# Tuning an antibody Fv against a phage gp6-like head-tail connector protein

The starting design is an antibody Fv that sits with both chains against a mostly helical face of a phage gp6-like head-tail connector protein. All structures and outcomes here are computed predictions, with no experimental check.

Target: MVVSDLTVELVADYIRADVTEETSKIINMCLQGAINYCCSYTGLEKSELDEYADMPLAVLALCAEFYDLRQFTVTTSNNVNRTTAQILDSYSKNLL

Starting design: VH: EVQLVQSGAEVKKPGESLKISCKGSGYSFTNYWLGWVRQMPGKGLEWMGIINPGDSRTRYSPSFQGQVTISADKSITTAYLQWSSLKASDTAMYYCARTDVGGGQRYKHWGQGTLVTVSS VL: DIVMTQTPLSSPVTLGQPASISCRSSQSLLDNYGDTSLYWLQQRPGQPPRLLIYEVSNRESGVPDRFSGSGAGTDFTLKISRVEAEDVGVYYCMQGYKHPKTFGGGTKVEIK

In silico complex, binder last:
Amino acid sequence: MVVSDLTVELVADYIRADVTEETSKIINMCLQGAINYCCSYTGLEKSELDEYADMPLAVLALCAEFYDLRQFTVTTSNNVNRTTAQILDSYSKNLL
Amino acid sequence: EVQLVQSGAEVKKPGESLKISCKGSGYSFTNYWLGWVRQMPGKGLEWMGIINPGDSRTRYSPSFQGQVTISADKSITTAYLQWSSLKASDTAMYYCARTDVGGGQRYKHWGQGTLVTVSS
Amino acid sequence: DIVMTQTPLSSPVTLGQPASISCRSSQSLLDNYGDTSLYWLQQRPGQPPRLLIYEVSNRESGVPDRFSGSGAGTDFTLKISRVEAEDVGVYYCMQGYKHPKTFGGGTKVEIK
């Protein structure tokens, strides 16, 4: 599986969310945001994300954090971003 | 307001070293990759490479790998393009550019350019 | 490297008339997400490049609606419906699909 195979339904299964018209829009925003974050963090072109077998796990982990943040936005946004950065930094060092 | 302000024009001789700068302001300098673009006189644009100013990771175009050094000093929000030994063929305008929020190849913010002239 | 070929090299246009610029890539720019990483930049005389169009057809903020982009796969077009004096300059296509990013050779739009 590569990043471009990820769908709202696959993300919903990973984060254990029901897919409705409203949640589908939110999950898609999380997925697009996670993909953009990976590109911004790694410096990779979006099309290059599929070259890295471990990249889907980073995207899914980010989707889970982004989705939980929208439900609990005031708790620890810096901690969420810092934890996500540590995960991506591990993948980025192995990929670059 | 996002601004990228580059250092002034340079006139050099072949074999000399040079370091030109691009100072970012109006945004969080370490959150965005910054790139360099060359434009030789009367020619088009050439992508040289990018840097993450937060940790200094770089990615060079193959044509420029080993030919220039891209670096950054985040304490003064400044990126650099550097040559150890200039050639006449390095005569060009050099631009720095930054992506918009969210990554991608949407280079919305550009410096004013630094003209480098290398002649005997 | 993806080669970007622009035509024409020069496009002299009468004020108020349309201009059309072609860009062809050596391989498809369509990614597995269904997106196409093709960009158009304008460089007015003596100025840095300015982003006009991102992802084939989306105008950047502040770009007049007389500019439009179209195309798919390997063939792309920038159109100026009515050329104004301020549109004089060189126009570049750029691909962001594969590293390294590459530009077309440029098309000079000028008033005749």

Numbering is sequential along each chain and follows no antibody scheme.

The heavy chain covers the target where a helix runs into a short loop. Heavy-chain W33 hydrogen-bonds to the backbone of target S40 and lies against T42 and G43. Heavy-chain R57 bonds to the target's Y41 backbone, heavy-chain R59 pairs with target E48, and heavy-chain Q105 bonds to target E45.

The light chain takes the charged stretch that follows. Light-chain D35, K98 and K101 form salt bridges with target K46, E51 and E45, respectively, while light-chain N32 and Y33 hydrogen-bond to target D50. Each mutant is made from, and compared with, the best design so far, which I call the template.

## Mutant 1: heavy-chain W33R / light-chain D35F

Predicted binding after W33R/D35F is much weaker. In the template, the tryptophan rests on target T42 and G43, and the aspartate pairs with target K46. The mutant cannot be placed reliably, so there are no new contacts to read. Losing either the ring or the salt bridge could be costly, and this pair cannot separate them.

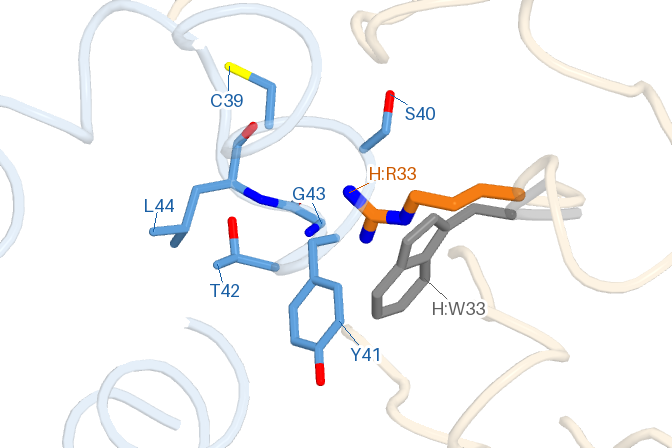
Heavy-chain W33R laid onto the template's pose, with the old side chain in gray, the new one in orange and target C39 through L44 in blue. The close-ups each come from a single predicted structure, whose polar contacts are dashed; only those that persist from model to model count as bonds in the text.

## Mutant 2: heavy-chain W33N/Q105H

The W33N/Q105H change is roughly neutral for predicted binding, so the template stays. Asparagine keeps the bond to the target's S40 backbone and leans on S40 instead of T42 and G43. Histidine engages target E45 as glutamine does. Heavy-chain N52 also gains a bond to the S40 backbone, which may help offset the missing ring.

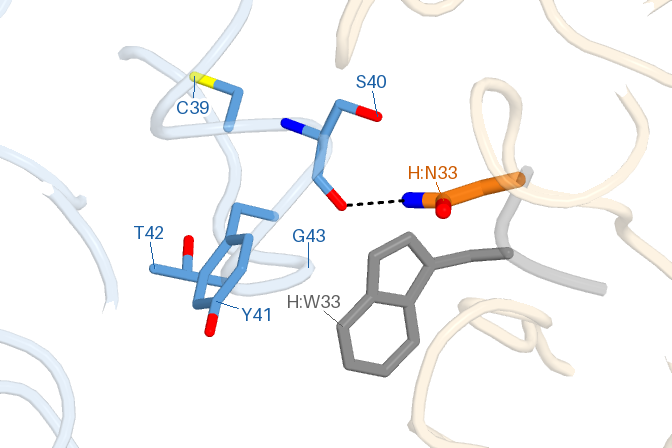
Heavy-chain W33N beside target C39 through G43.

## Mutant 3: heavy-chain G54L / light-chain H99Q

G54L/H99Q makes the Fv bind much better in the model, and this becomes the template. The old histidine only grazes target E45 and E48. Glutamine packs against both and hydrogen-bonds to E45 and the G43 backbone, while its own backbone bonds to E48. A flexible, neutral amide seems well suited to this mix of carboxylates and exposed main chain.

Nearby, heavy-chain I50 settles against target G43 and light-chain K98 against target E48, although heavy-chain R59 loses its salt bridge. Heavy-chain position 54 has no persistent contact before or after. The contacts point toward H99Q, but neither substitution is tested alone.

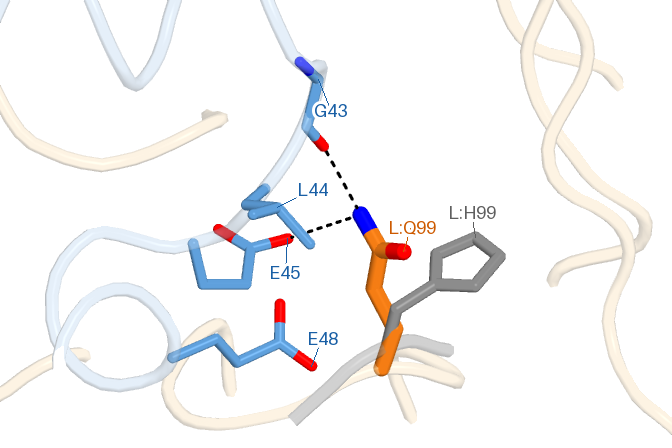
Light-chain H99Q with target G43, L44, E45 and E48.

## Mutant 4: light-chain D31E

Modelling D31E suggests much poorer binding, and it is dropped. Aspartate sits against target S47, whereas glutamate lies against K46, and light-chain N32 picks up contact with target S4. The charge is unchanged, so the extra length may be the problem, but these modest shifts do not explain so large a loss.

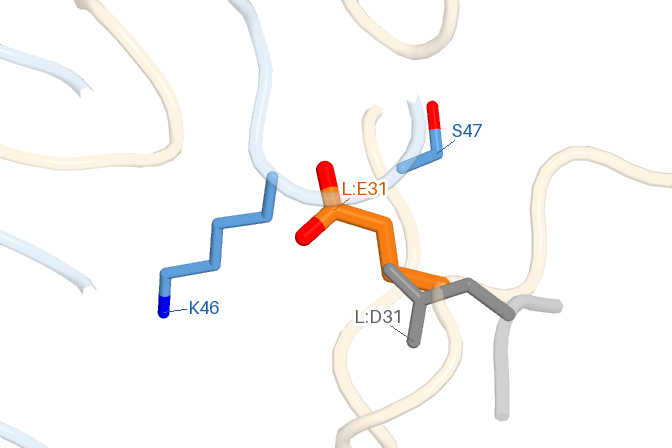
Light-chain D31E with target K46 and S47.

## Mutant 5: heavy-chain Y32L / light-chain Q99N

If Y32L/Q99N is introduced, the predicted verdict is impaired binding, so the template stands. Asparagine keeps the bonds to target G43 and E48 but, being a carbon shorter, no longer engages E45. Light-chain K98 loses its salt bridge to target E51, and light-chain Y33 leaves target V3. New bonds from heavy-chain R59 and light-chain N32 apparently do not compensate. Lost reach is a plausible cause, though Y32L, which has no steady contact, could contribute indirectly.

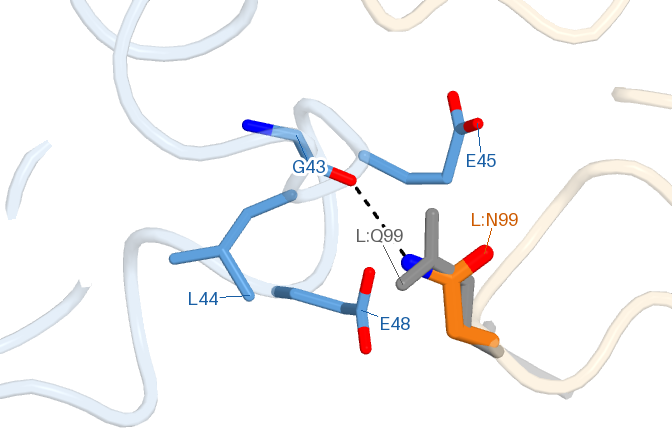
Light-chain Q99N with target G43, L44, E45 and E48, the old binder laid onto the new pose.

## Mutant 6: light-chain K101R

Computed binding after K101R is stronger, and the substitution joins the template. Both side chains form a salt bridge with target E45, so the contacts alone do not explain the gain. Arginine's flat guanidinium can meet both oxygens of a carboxylate, which may give the same pairing better geometry.

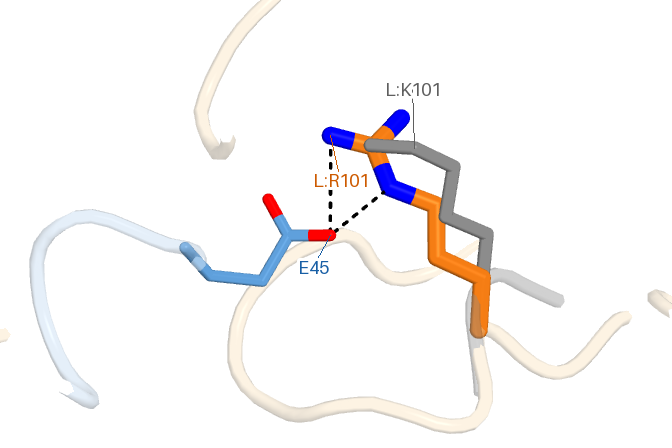
Light-chain K101R with target E45.

## Mutant 7: heavy-chain Q105S / light-chain Y97L

The Q105S/Y97L change badly hurts predicted binding and is discarded. Heavy-chain Q105 has no steady contact in this template, while serine bonds to target E45 through both side chain and backbone. The pose shifts, and leucine loses the backbone bond that tyrosine makes to target S47. Light-chain Q99 gives up its bond to E45, and some light-chain packing goes too, although light-chain R101 gains a salt bridge to target E48. Either substitution could be driving the shift.

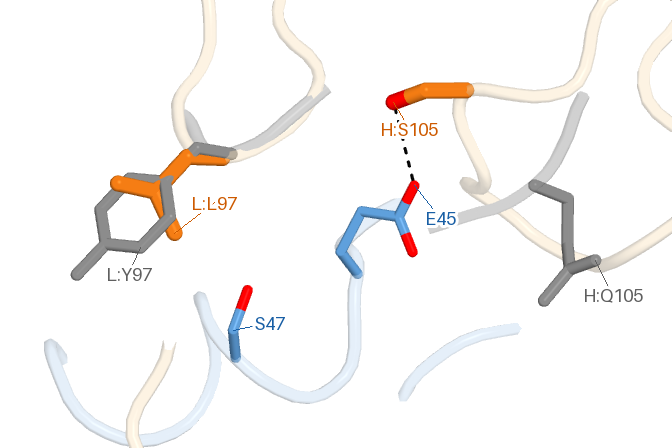
Light-chain Y97L and heavy-chain Q105S with target E45 and S47, the old binder laid onto the new pose.

## Mutant 8: heavy-chain G102D / light-chain Y97L

G102D/Y97L leaves the Fv binding about the same in the model, and it is not kept. Here leucine preserves the backbone bond and packing at target S47. Aspartate gives up glycine's backbone bond to target S40 and only brushes N36. Meanwhile heavy-chain V101 meets S40 and heavy-chain Q105 bonds to the target's G43 backbone, which looks like an even trade.

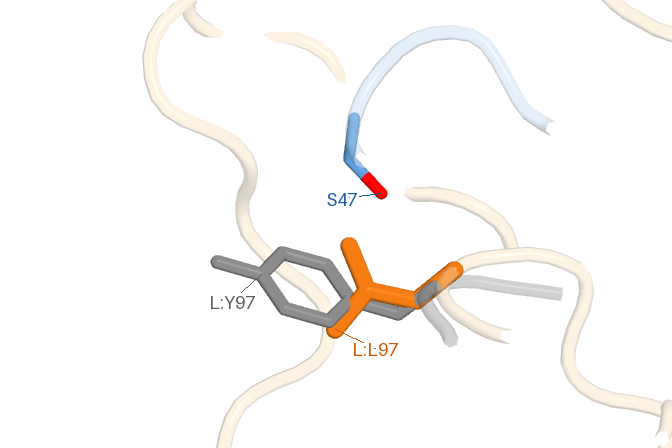
Light-chain Y97L with target S47.

## Mutant 9: light-chain Y97L

Modelling Y97L alone suggests essentially unchanged binding, so tyrosine stays. Both residues rest against target S47 and bond to it through their backbone. A main-chain bond needs no particular side chain, which probably explains why the ring is dispensable here. It also means Y97L alone does not account for mutant 7.

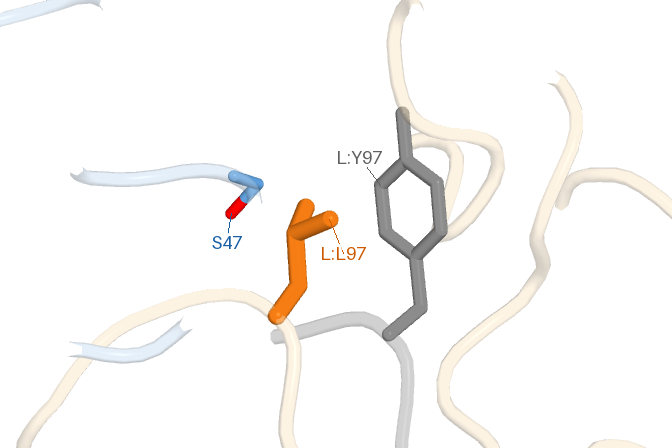
Light-chain Y97L beside target S47.

## Mutant 10: heavy-chain Q105S

With Q105S introduced alone, the computed verdict is impairment, and glutamine stays. Serine adds a hydrogen bond to target E45 where glutamine has no lasting contact, but light-chain Q99 again loses its own bond to E45. I read this as a new donor displacing a more useful one. The loss is smaller than in mutant 7, so Y97L seems to matter more when paired with this serine.

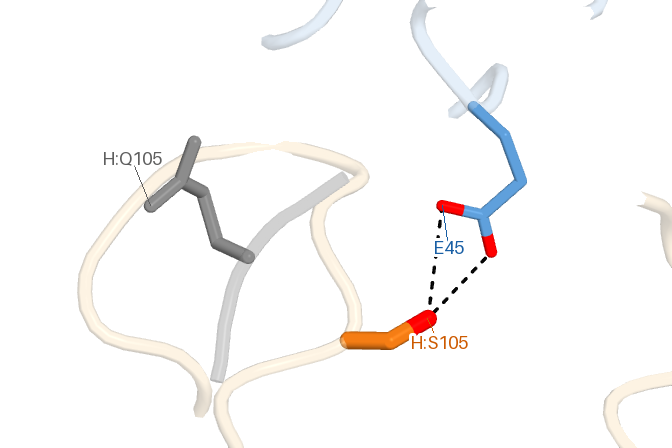
Heavy-chain Q105S with target E45, the old binder laid onto the new pose.

## Mutant 11: heavy-chain K108P / light-chain Y97L

Expected binding after K108P/Y97L is weaker, so the template is retained. Leucine keeps the contacts with target S47, and heavy-chain position 108 makes no steady contact either way, but light-chain K98 stops packing against target E48. Since Y97L alone is neutral, suspicion falls on proline, which may constrain the base of CDR-H3 unfavorably.

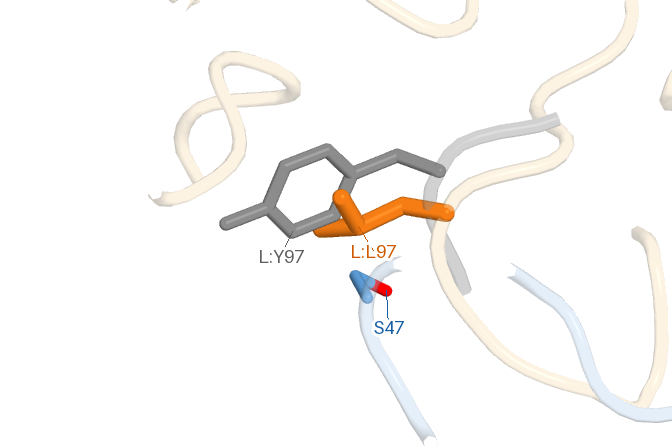
Light-chain Y97L shown with target S47.

## Mutant 12: heavy-chain T99I/G102D

The T99I/G102D change helps predicted binding and gives a new template. Heavy-chain position 99 has no consistent target contact as either residue, and aspartate again swaps glycine's bond to target S40 for a glancing touch on N36. The gains are next door: heavy-chain V101 packs against target C39 and S40, and the heavy-chain G103 backbone bonds to N36. Heavy-chain R59 loses contact with target G43.

The pair probably reshapes CDR-H3. G102D brings no net gain in mutant 8, but without T99I alone we cannot tell whether isoleucine suffices or needs the aspartate.

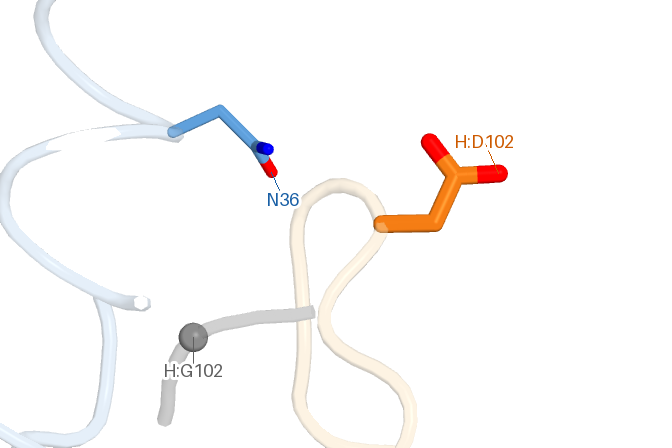
Heavy-chain G102D with target N36, the old binder laid onto the new pose.

## Mutant 13: heavy-chain V101I / light-chain Y33S

V101I/Y33S makes the Fv bind worse in the model and is set aside. Isoleucine keeps valine's packing and adds a backbone bond to target N36. Tyrosine spans target V3, S4 and K46 and bonds to D50, whereas serine scarcely reaches K46. Light-chain D31 and N32 also lose their holds on target S47 and D50. Serine offers a hydroxyl without the ring's reach or surface, making it the likelier cause, though it is not isolated.

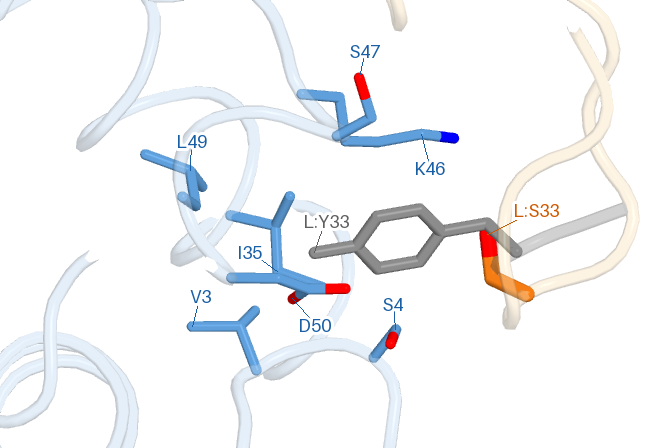
Light-chain Y33S with target residues including V3, S4, K46 and D50.

## Mutant 14: light-chain G96S

Modelling G96S suggests poorer binding, so glycine stays. Glycine hardly meets target E45, and serine hydrogen-bonds to it. However, light-chain Q99 loses its bond to E45, light-chain Y33 its bond to target D50, and heavy-chain V101 its contact with target C39. As with heavy-chain Q105S, an added donor seems to disturb a better arrangement.

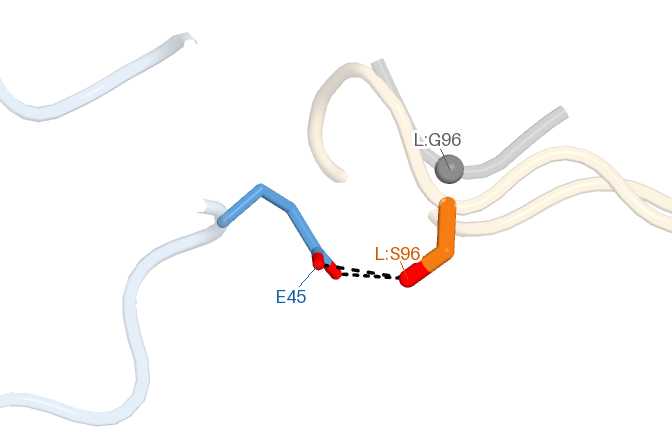
Light-chain G96S with target E45.

## Mutant 15: light-chain Y97F

If Y97F is introduced, the predicted verdict is no real change, and the template holds. Phenylalanine keeps the backbone bond and packing at target S47. As the leucine result also implies, the tyrosine hydroxyl appears to add little.

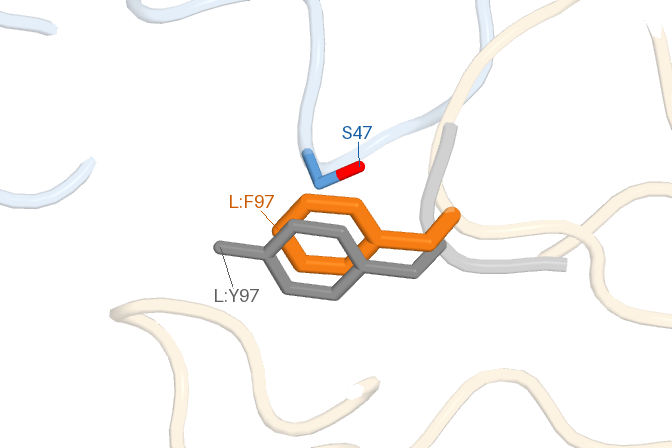
Light-chain Y97F with target S47.

## Mutant 16: heavy-chain W33R

Predicted binding after W33R alone is much weaker, so tryptophan stays. Arginine contacts target S40 and G43, but loses T42 and moves the backbone hydrogen bond from S40 to G43. Heavy-chain V101 and G103 lose their grip on target C39, S40 and N36, and a new salt bridge from heavy-chain R57 to target D89 does not rescue it. Because asparagine is tolerated in mutant 2, on an earlier template, arginine's length and charge may matter more than the missing ring. W33R could also explain mutant 1, leaving light-chain D35F unresolved.

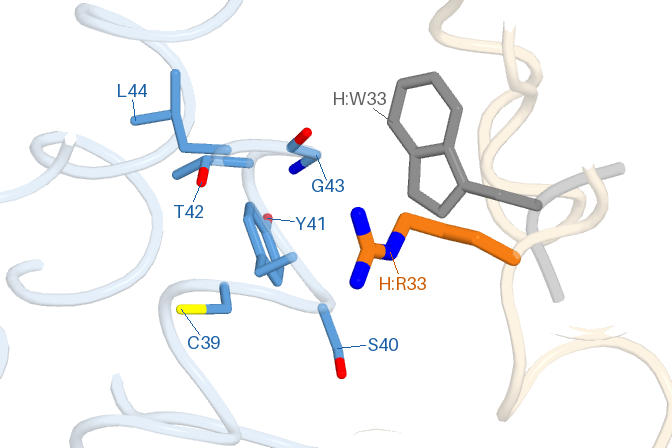
Heavy-chain W33R with target C39 through L44.

## The resulting design

The best design is mutant 12, carrying heavy-chain G54L/T99I/G102D and light-chain H99Q/K101R. It is predicted to bind much better than the starting Fv, with a confidently modelled interface.

Final design: VH: EVQLVQSGAEVKKPGESLKISCKGSGYSFTNYWLGWVRQMPGKGLEWMGIINPLDSRTRYSPSFQGQVTISADKSITTAYLQWSSLKASDTAMYYCARIDVDGGQRYKHWGQGTLVTVSS VL: DIVMTQTPLSSPVTLGQPASISCRSSQSLLDNYGDTSLYWLQQRPGQPPRLLIYEVSNRESGVPDRFSGSGAGTDFTLKISRVEAEDVGVYYCMQGYKQPRTFGGGTKVEIK

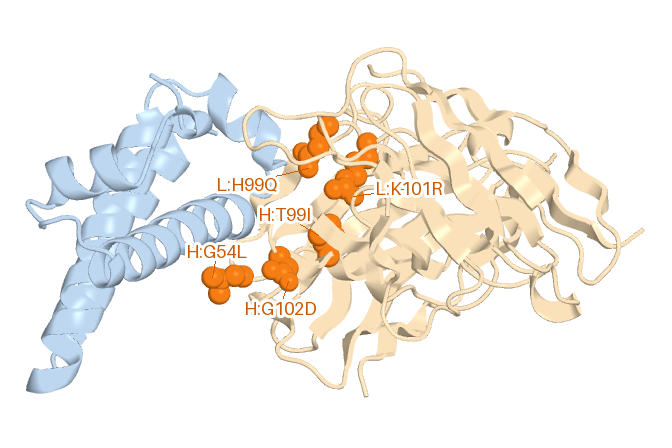
The whole final complex, with the target in pale blue, the binder in pale orange and side chains that differ from the start as orange spheres.

## What this target wants from a binder

Around target G43, E45 and E48, the predictions favor a long neutral amide at light-chain Q99 and arginine at light-chain R101. Along the adjoining helix, they favor a design with a large hydroxyl-bearing ring at light-chain Y33, a short acid at light-chain D31, and complementary charges at light-chain D35 and K98. Light-chain Y97 bonds through its backbone and accepts leucine or phenylalanine as single substitutions.

Against target N36 through G43, the predictions favor uncharged packing and backbone hydrogen bonds, supplied by heavy-chain W33, V101 and G103. Heavy-chain I99 and D102 apparently support that arrangement indirectly.

They disfavor arginine at heavy-chain 33, glutamate at light-chain 31, and probably proline at heavy-chain 108 or shorter side chains at light-chain 33 and 99. They also disfavor serine at heavy-chain 105 or light-chain 96, where a new bond to target E45 comes with the loss of the one from light-chain Q99.